The starting design was a 126-residue nanobody (VHH) modelled against an HTH marR-type domain-containing protein from Halomonadaceae.

Target sequence: MKRQILDTLGELSFVSRGRLQEMARREGMTLQPFQQRVLSFVGRFPDQKQQQLMQQFGRDKGQVARAFKALEQQGLIRRCGRSTPKRIVQAEMTPEGEAYFQRLEQVRLTLAEAALEGFSEQEAHQLEAFLRRIIHNVGRTEETPSGQEPRE

Starting design: QVQLVESGGGLVQAGDSLRLSCAASGRTFSLINMGWFRQALGKEREFVAVISSNGDNTYYTDSVKGRFTISRDNAKNTVYLQMNSLKPEDTAVYYCARARGRLPYVSSGESYFGYWGQGTQVTVSS

Modelled complex:
């Protein structure tokens, strides 16, 4: 059962990502899937640098750089010029990028409502609590002692 | 770089008030939900309060409702916890916390927060 639960969560992630892209396409949103994921990450994590994006997406630097350039060319992000000299780039949302991001967030809400249709409030709360416990347990397998400082 | 620095703790008597402040770094403070947690000696860290990025939504743990008020000043990059009618059971280290990212909801869950201050001690004598 335990292995099956983790496999099912992986399947859920895959199906949900595909459905989100399909719903965004129907809303007339024209970004390519990877560009859309990068924009969403920039919008949700405004303090993250390009290096952290590389870790999150598991992509080579060229692919991430091309996505940034495409987003800049469409006026959805702009580069922050106060980064350190070692190729660390921080992107900021433009008003147009913010609007696009908010439309994506609305699509995510619609998907969440559909995915949990028929669940009672008690069932939804219990599910969230269980998922949080799983997340905590997985994090402990790589956790260092509590004296570790926050990282830039 | 996100940094949070709490201040305003101290030793007070039951019934007194204290106001905690948390100075946050960075230009994105106004986009991010903020909260307060506390940890009493020998206990797990527990949720106290959370406030949305624009200040319109707040949520409190039951034991502090009506006594504590969370607020924020986005121009000063500061979040506050006004603690009135303090009780000995409020004795704890109080931690300022910042949400992991921009989320359209507030939450009391510890994993919702990704950045923490070093804490400030509040001691309430009987």
């Amino acid at each position: 059962m335990k292995r099956q639960i983790l496999d099912t969560l992986g399947e859920l992630s895959f199906v949900s990502r595909g459905r989100l892209q399909e719903m965004a396409r129907r809303e007339g949103m024209t970004l390519q899937p990877f560009q859309q994921r990068v924009l969403s990450f920039v919008g949700r994590f405004p303090d993250q640098k390009q290096q952290q994006l590389m870790q999150q997406f598991g992509r080579d630097k060229g692919q991430v750089a091309r996505a940034f350039k495409a987003l800049e060319q469409q006026g959805l992000i702009r580069r922050c010029g106060r980064s350190t000299p070692k190729r660390i780039v921080q992107a900021e949302m433009t008003p147009e990028g913010e609007a696009y991001f908010q439309r994506l967030e609305q699509v995510r809400l619609t998907l969440a409502e559909a995915a949990l249709e028929g669940f009672s409030e008690q069932e939804a709360h219990q599910l969230e609590a269980f998922l949080r416990r799983i997340i905590h347990n997985v994090g402990r397998t790589e956790e260092t002692p509590s004296g570790q400082e926050p990282r830039e | 770089q996100v940094q949070l620095v709490e201040s305003g703790g101290g030793l007070v008597q039951a019934g007194d008030s204290l106001r905690l402040s948390c100075a946050a770094s960075g230009r994105t403070f106004s986009l991010i939900n903020m909260g307060w947690f506390r940890q009493a000696l020998g206990k797990e860290r527990e949720f106290v309060a959370v406030i949305s990025s624009n200040g319109d939504n707040t949520y409190y743990t039951d034991s502090v409702k009506g006594r504590f008020t969370i607020s924020r000043d986005n121009a000063k990059n500061t979040v506050y916890l006004q603690m009135n009618s303090l009780k000995p059971e409020d004795t704890a280290v109080y931690y300022c916390a910042r949400a992991r990212g921009r989320l359209p909801y507030v939450s009391s869950g510890e994993s919702y927060f990704g950045y923490w201050g070093q804490g400030t001690q509040v001691t309430v004598s009987s």

Residues are numbered sequentially along each chain, not by an antibody scheme. All structures and outcomes were computed, and none was measured experimentally.

The nanobody sat with CDR1 and CDR3 against a short target loop, F45 to D47, and the nearby helices. In CDR1, T28, L31 and I32 gathered around target P46, while R27 formed a salt bridge with target E92. Target D47 was held by a hydrogen bond from T28, a salt bridge with R98 of CDR3, and packing from T28 and framework residue V2. Binder R102 hydrogen-bonded to the target backbone at G43 and R44, lay against target R44, P46 and F101, and paired with target E98. Each mutant was made from and compared with the best design so far, called the template.

In terms of predicted binding, G109F was a large step backward from the template. G109 in CDR3 had made no stable contact with the target, and the mutant could not be placed with confidence. The contacts did not explain the loss.

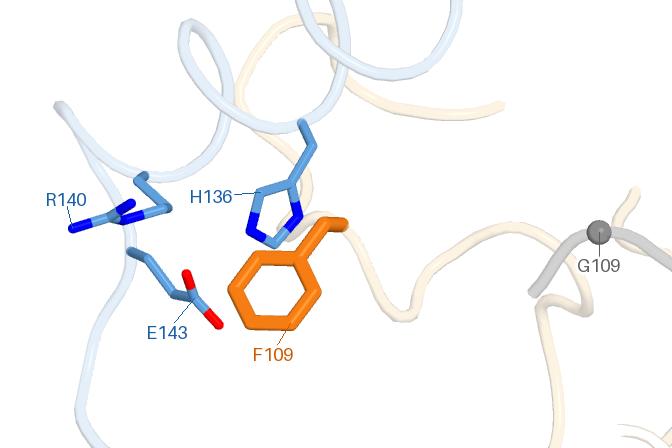
G109F laid onto the template's pose near target H136, R140 and E143, with the old side chain in gray, the new one in orange and target residues in blue. These views use one predicted model apiece and draw its polar contacts as dashes; some don't hold up in repeat predictions, and the text doesn't count them.

The binder with N33Q/A99G was expected to bind about as avidly as the template. Neither position 33 in CDR1 nor position 99 in CDR3 engaged the target before or after, which probably explained why a longer amide and a missing methyl group were tolerated. Binder T28 stopped packing against target D47 at no evident net cost, and the template was unchanged.

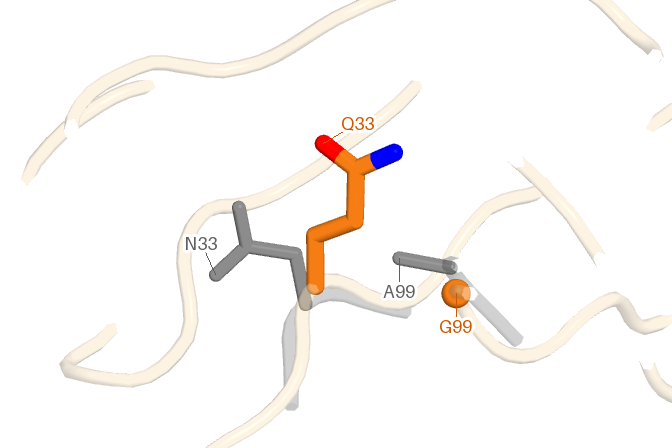
N33Q/A99G, with no target residue close enough to be drawn.

It seemed from the model that the R27M/L103D mutant bound less strongly than the template. Methionine could not keep the salt bridge from R27 to target E92 and only grazed target D47. In CDR3, L103 had brushed target R44, but aspartate made no lasting contact despite its complementary charge. The binder shifted: its Y105 met target L109, and its T28 traded packing against target P46 and D47 for a backbone hydrogen bond to D47. Either substitution could have caused the decline.

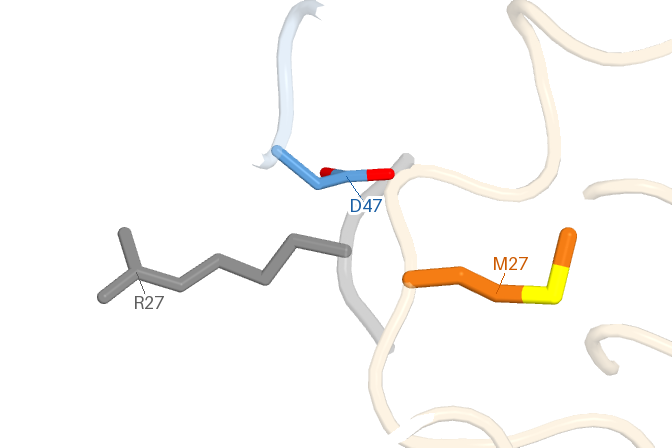
R27M near target D47, with the old binder laid onto the new pose.

The computed affinity of the T28I/Y115S mutant, set against the template, came out far behind. Isoleucine lacks the hydroxyl with which T28 could hydrogen-bond to target D47. Y115 in CDR3 had no persistent target contact, although its ring may have supported the binder's own loop. No reliable pose emerged, and the two effects could not be separated.

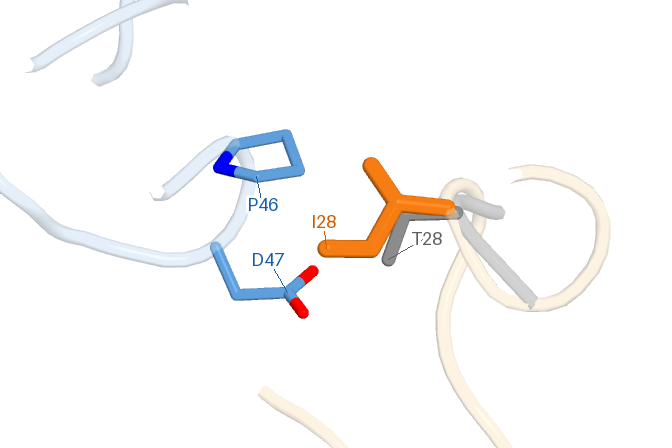
T28I laid onto the template's pose beside target P46 and D47.

For modelled binding, G101F/R102Q was a major setback relative to the template, leaving no dependable pose. Binder G101 had only skimmed target R44 and F45, and phenylalanine added considerable bulk there. Glutamine, shorter than arginine and uncharged, could not reproduce the salt bridge from R102 to target E98. Disturbing so well connected a residue was a plausible cause, though it was not tested alone.

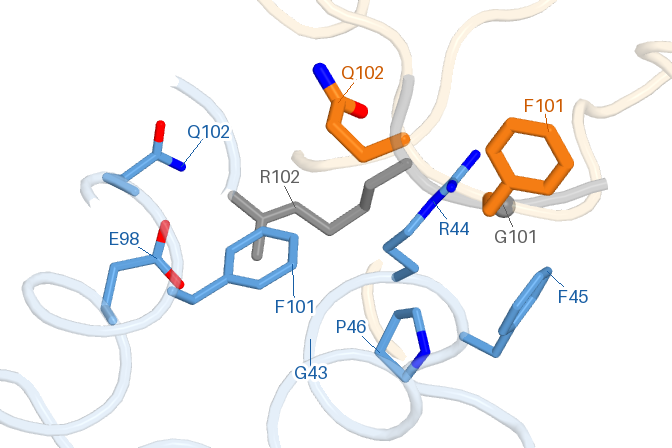
G101F/R102Q laid onto the template's pose, with target residues including R44, F45, P46 and E98.

The binder carrying G101S/L103R was predicted to bind as avidly as the template, or nearly so, and was not kept. Two marginal CDR3 contacts became firmer, with S101 resting against target F45 and R103 against target R44. The pose also moved, bringing binder R100 to target P150 and binder S111 to target R132. Repulsion between the positive charges of R103 and target R44 may have offset the added packing.

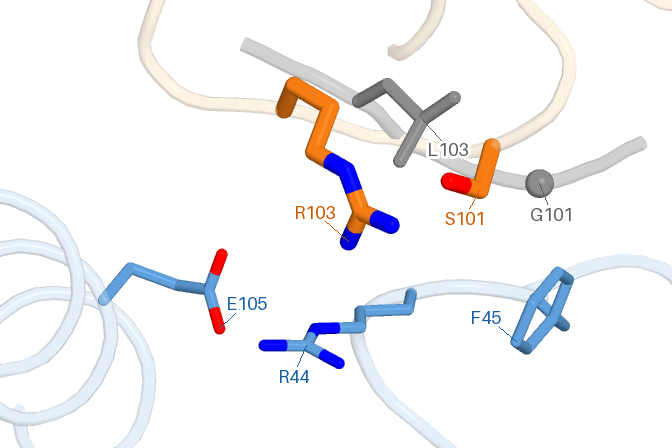
G101S/L103R with target R44, F45 and E105.

The R98N/P104W mutant appeared in the calculations to bind far less strongly than the template. Neutral asparagine could not maintain the salt bridge from R98 to target D47, and tryptophan replaced a rigid CDR3 proline that had lightly touched target E105. The binder had no well-defined placement, so lost charge pairing and an altered loop shape both remained possible causes.

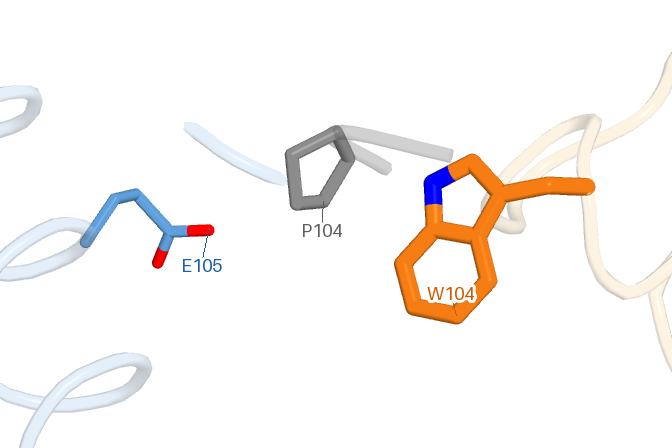
P104W laid onto the template's pose near target E105.

Set against the template, the predicted affinity of the I32F mutant came out ahead. Both side chains at this CDR1 position packed against target P46, but an aromatic face is a particularly good partner for a proline ring, which may account for the gain. The improvement came even though binder T28 lost its packing against target P46 and D47 and its hydrogen bond to D47. The I32F mutant became the template.

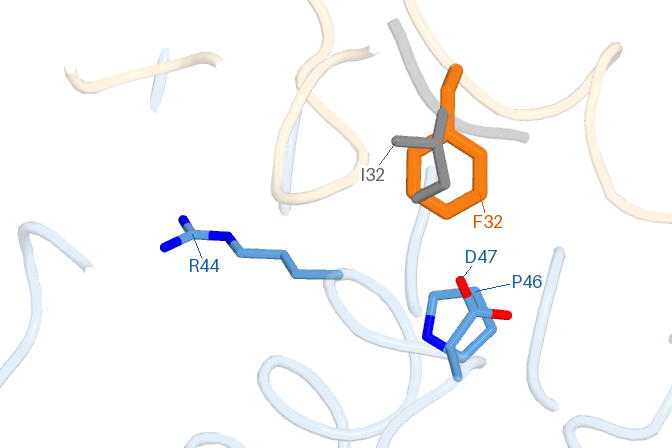
I32F with target R44, P46 and D47.

In terms of computed binding, G101E was neither a gain nor a loss relative to the template. Where glycine had hardly reached target R44 and F45, glutamate packed against both and formed a salt bridge with R44. Binder R27 also regained its pairing with target E92. The cost of desolvating a charge or restricting a flexible backbone may have cancelled these additions, and the template stayed as it was.

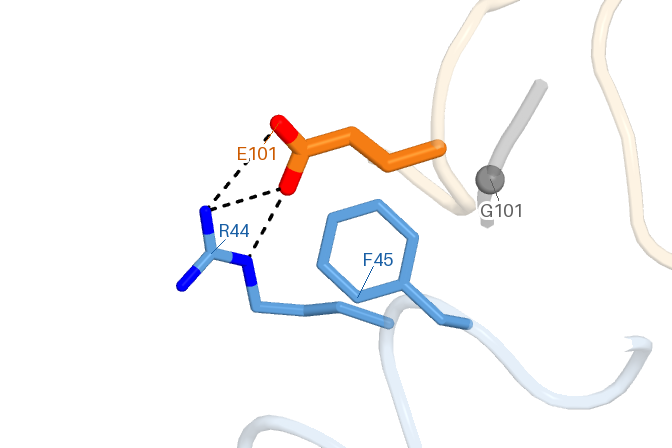
G101E with target R44 and F45.

The binder with Y112P was expected to bind much less avidly than the template and could not be positioned reliably. In the template, Y112 of CDR3 hydrogen-bonded to E128 on a target helix. Proline removed the phenolic side chain and constrained the backbone, so the damage could have come from the lost bond, a distorted loop, or both.

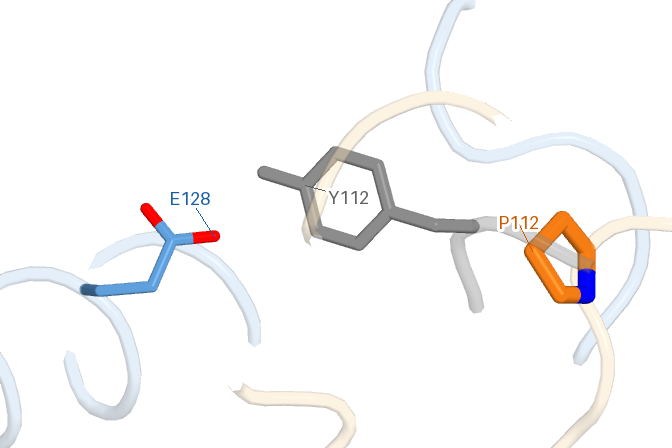
Y112P laid onto the template's pose near target E128.

It seemed from the predictions that the R100K/G109F mutant bound more strongly than the template. Lysine preserved the positive charge at binder position 100 and its glancing contact with target F45. F109, unlike the glycine it replaced, lay against target H125, E128 and A129, extending the CDR3 interface along that helix. This packing was the more visible explanation, but G109F alone had done very poorly in the starting design. Its value therefore appeared to depend on F32, K100 or both. The two substitutions joined I32F in the template.

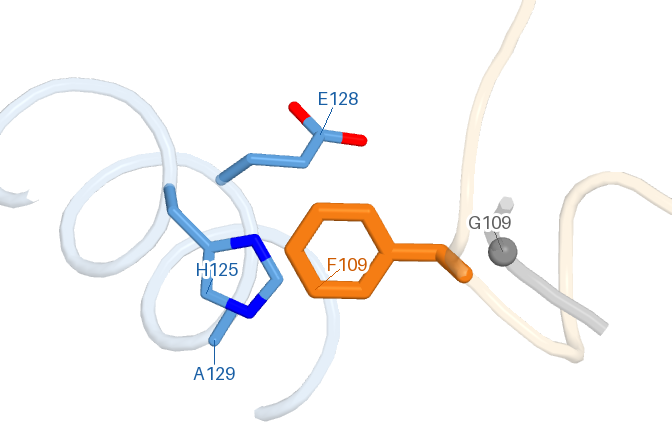
G109F with target H125, E128 and A129.

The modelled affinity of the F32L/F109P mutant fell far behind that of the template. Two aromatic contacts were removed together, one with target P46 and the other with target H125, E128 and A129, and no trustworthy pose remained. Proline may also have bent CDR3 unfavorably, but this mutant could not apportion the loss.

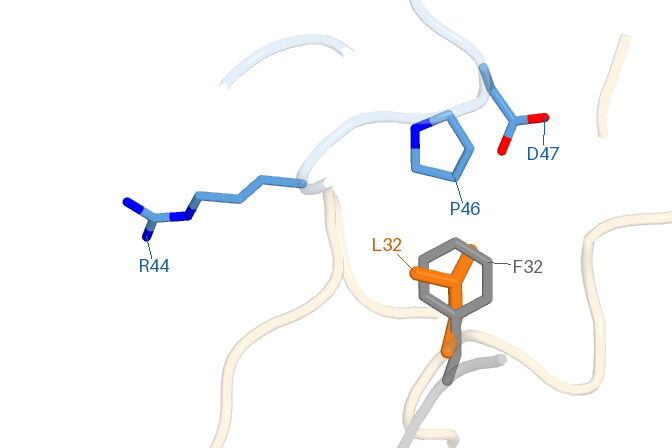
F32L with target R44, P46 and D47.

For predicted binding, G101E on the template now containing K100 and F109 was neither an advance nor a setback. Glutamate again replaced faint contacts with packing against target R44 and F45 and a salt bridge to R44, while binder F109 lost its contact with target A129. The added ion pair was evidently insufficient by itself, and the mutant was not adopted.

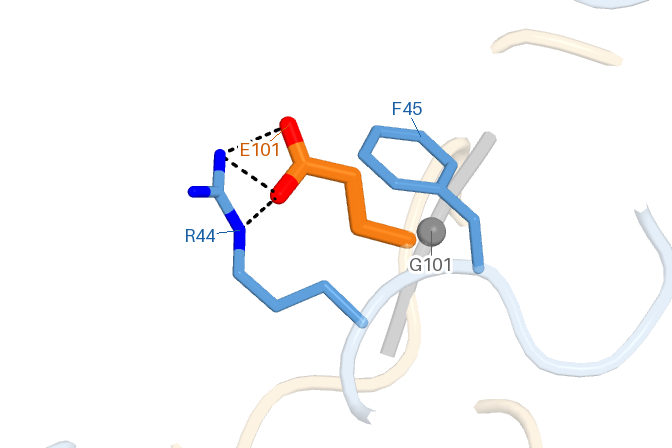
G101E beside target R44 and F45.

The binder with F32L/S111M was predicted to bind far less avidly than the template. In CDR3, S111 had only brushed target R132, whereas the longer, hydrophobic methionine packed against target R132 and I135. In CDR1, however, L32 gave up target P46 and merely grazed D47, and the pose shifted. The new methionine contacts apparently could not compensate for the missing ring.

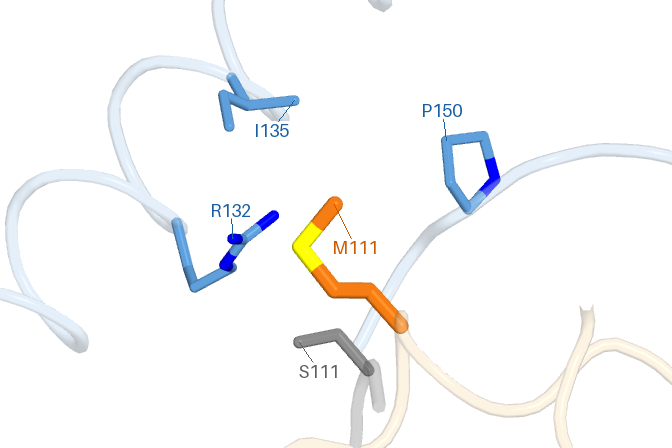
S111M with target R132, I135 and P150.

The F32Q/S111D mutant appeared, as modelled, to bind much less strongly than the template. Glutamine put a flexible polar group in place of the ring that had covered target P46. Aspartate at binder position 111 could in principle have paired with target R132, but there was no credible pose in which to assess this.

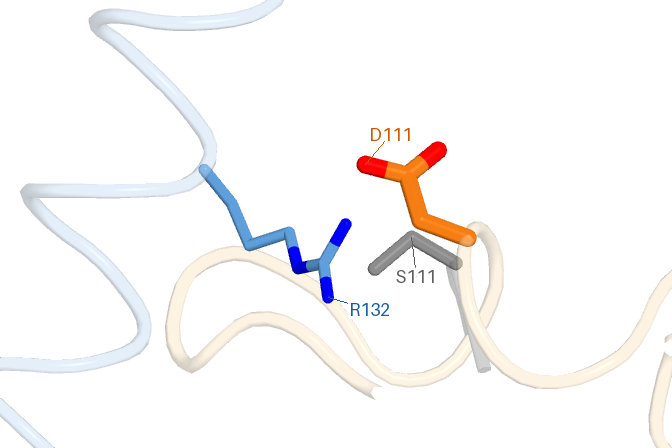
S111D laid onto the template's pose near target R132.

The computed affinity of the single F32L mutant, set against the template, came out far behind. Leucine lost the packing against target P46 and made only slight contact with target D47 as the binder moved. This substitution was thus sufficient for a large loss, whatever its partners had contributed in the double mutants. Together with the earlier advantage over isoleucine, the result suggested that the site favored a flat aromatic ring over aliphatic bulk.

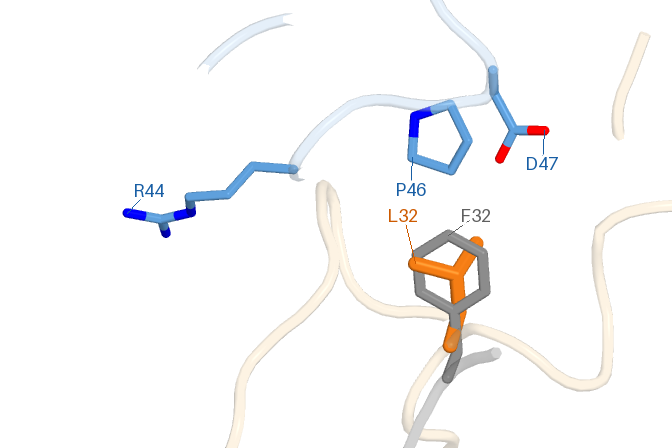
F32L beside target R44, P46 and D47.

In terms of expected binding, F109H was neither a gain nor a loss relative to the template. Histidine packed against target R132 instead of H125, E128 and A129, and binder Y112 also came to rest against R132. This partly charged helical surface seemed able to accommodate a smaller, more polar ring through different contacts. F109 remained in the template.

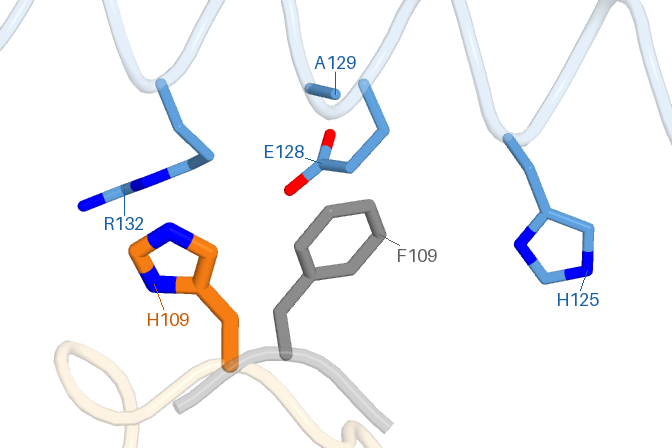
F109H with target H125, E128, A129 and R132.

The binder with G101E/F113Y was predicted to bind more avidly than the template. E101 once more packed against target R44 and F45 and formed a salt bridge with R44. Position 113 in CDR3 had no sustained target contact as either phenylalanine or tyrosine. Because G101E alone had been neutral on the same template, the gain pointed to F113Y, acting by itself or together with the glutamate. The added hydroxyl may have steadied the loop, but the target contacts did not reveal its role. Both substitutions were retained.

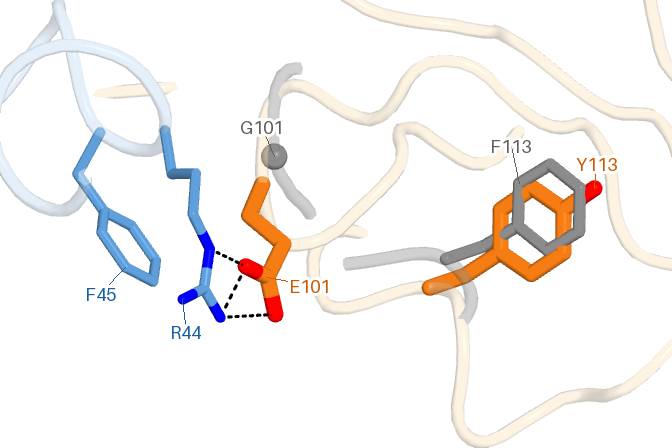
G101E/F113Y with target R44 and F45.

The best design overall was therefore I32F/R100K/G101E/G109F/F113Y, which had a confidently modelled interface and was predicted to bind far better than the starting design.

Final design: QVQLVESGGGLVQAGDSLRLSCAASGRTFSLFNMGWFRQALGKEREFVAVISSNGDNTYYTDSVKGRFTISRDNAKNTVYLQMNSLKPEDTAVYYCARAKERLPYVSSFESYYGYWGQGTQVTVSS

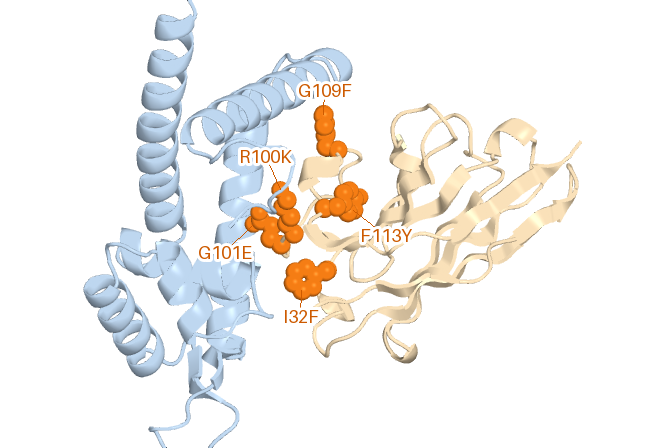
The whole final complex, with the target in pale blue, the binder in pale orange and side chains that differ from the start as orange spheres.

Taken together, the predictions favored a binder that enclosed target R44 to D47 with packing in the middle and complementary charges on either side. Target P46 was covered by binder L31 and F32, and the preference for phenylalanine at position 32 was the most clearly isolated result. In CDR3, arginine at 98 paired with target D47, while arginine at 102 paired with target E98, lay against target R44, P46 and F101, and shared a backbone hydrogen bond with R44. Glutamate at binder position 101 complemented target R44 but accompanied a gain only alongside Y113. A second patch, on the target helix from H125 to R132, accepted phenylalanine or histidine at binder position 109 once F32 and K100 were present, although K100 ended up near the like charge of target R132.

The predictions argued against leucine at binder position 32 and proline at 112. Less directly, because the substitutions came in pairs, they also disfavored glutamine at 32, proline at 109 and removal of either R98 or R102. Added contacts alone often brought no benefit, and the favored designs kept the aromatic ring on target P46 and both arginine salt bridges while extending CDR3 onto the second patch.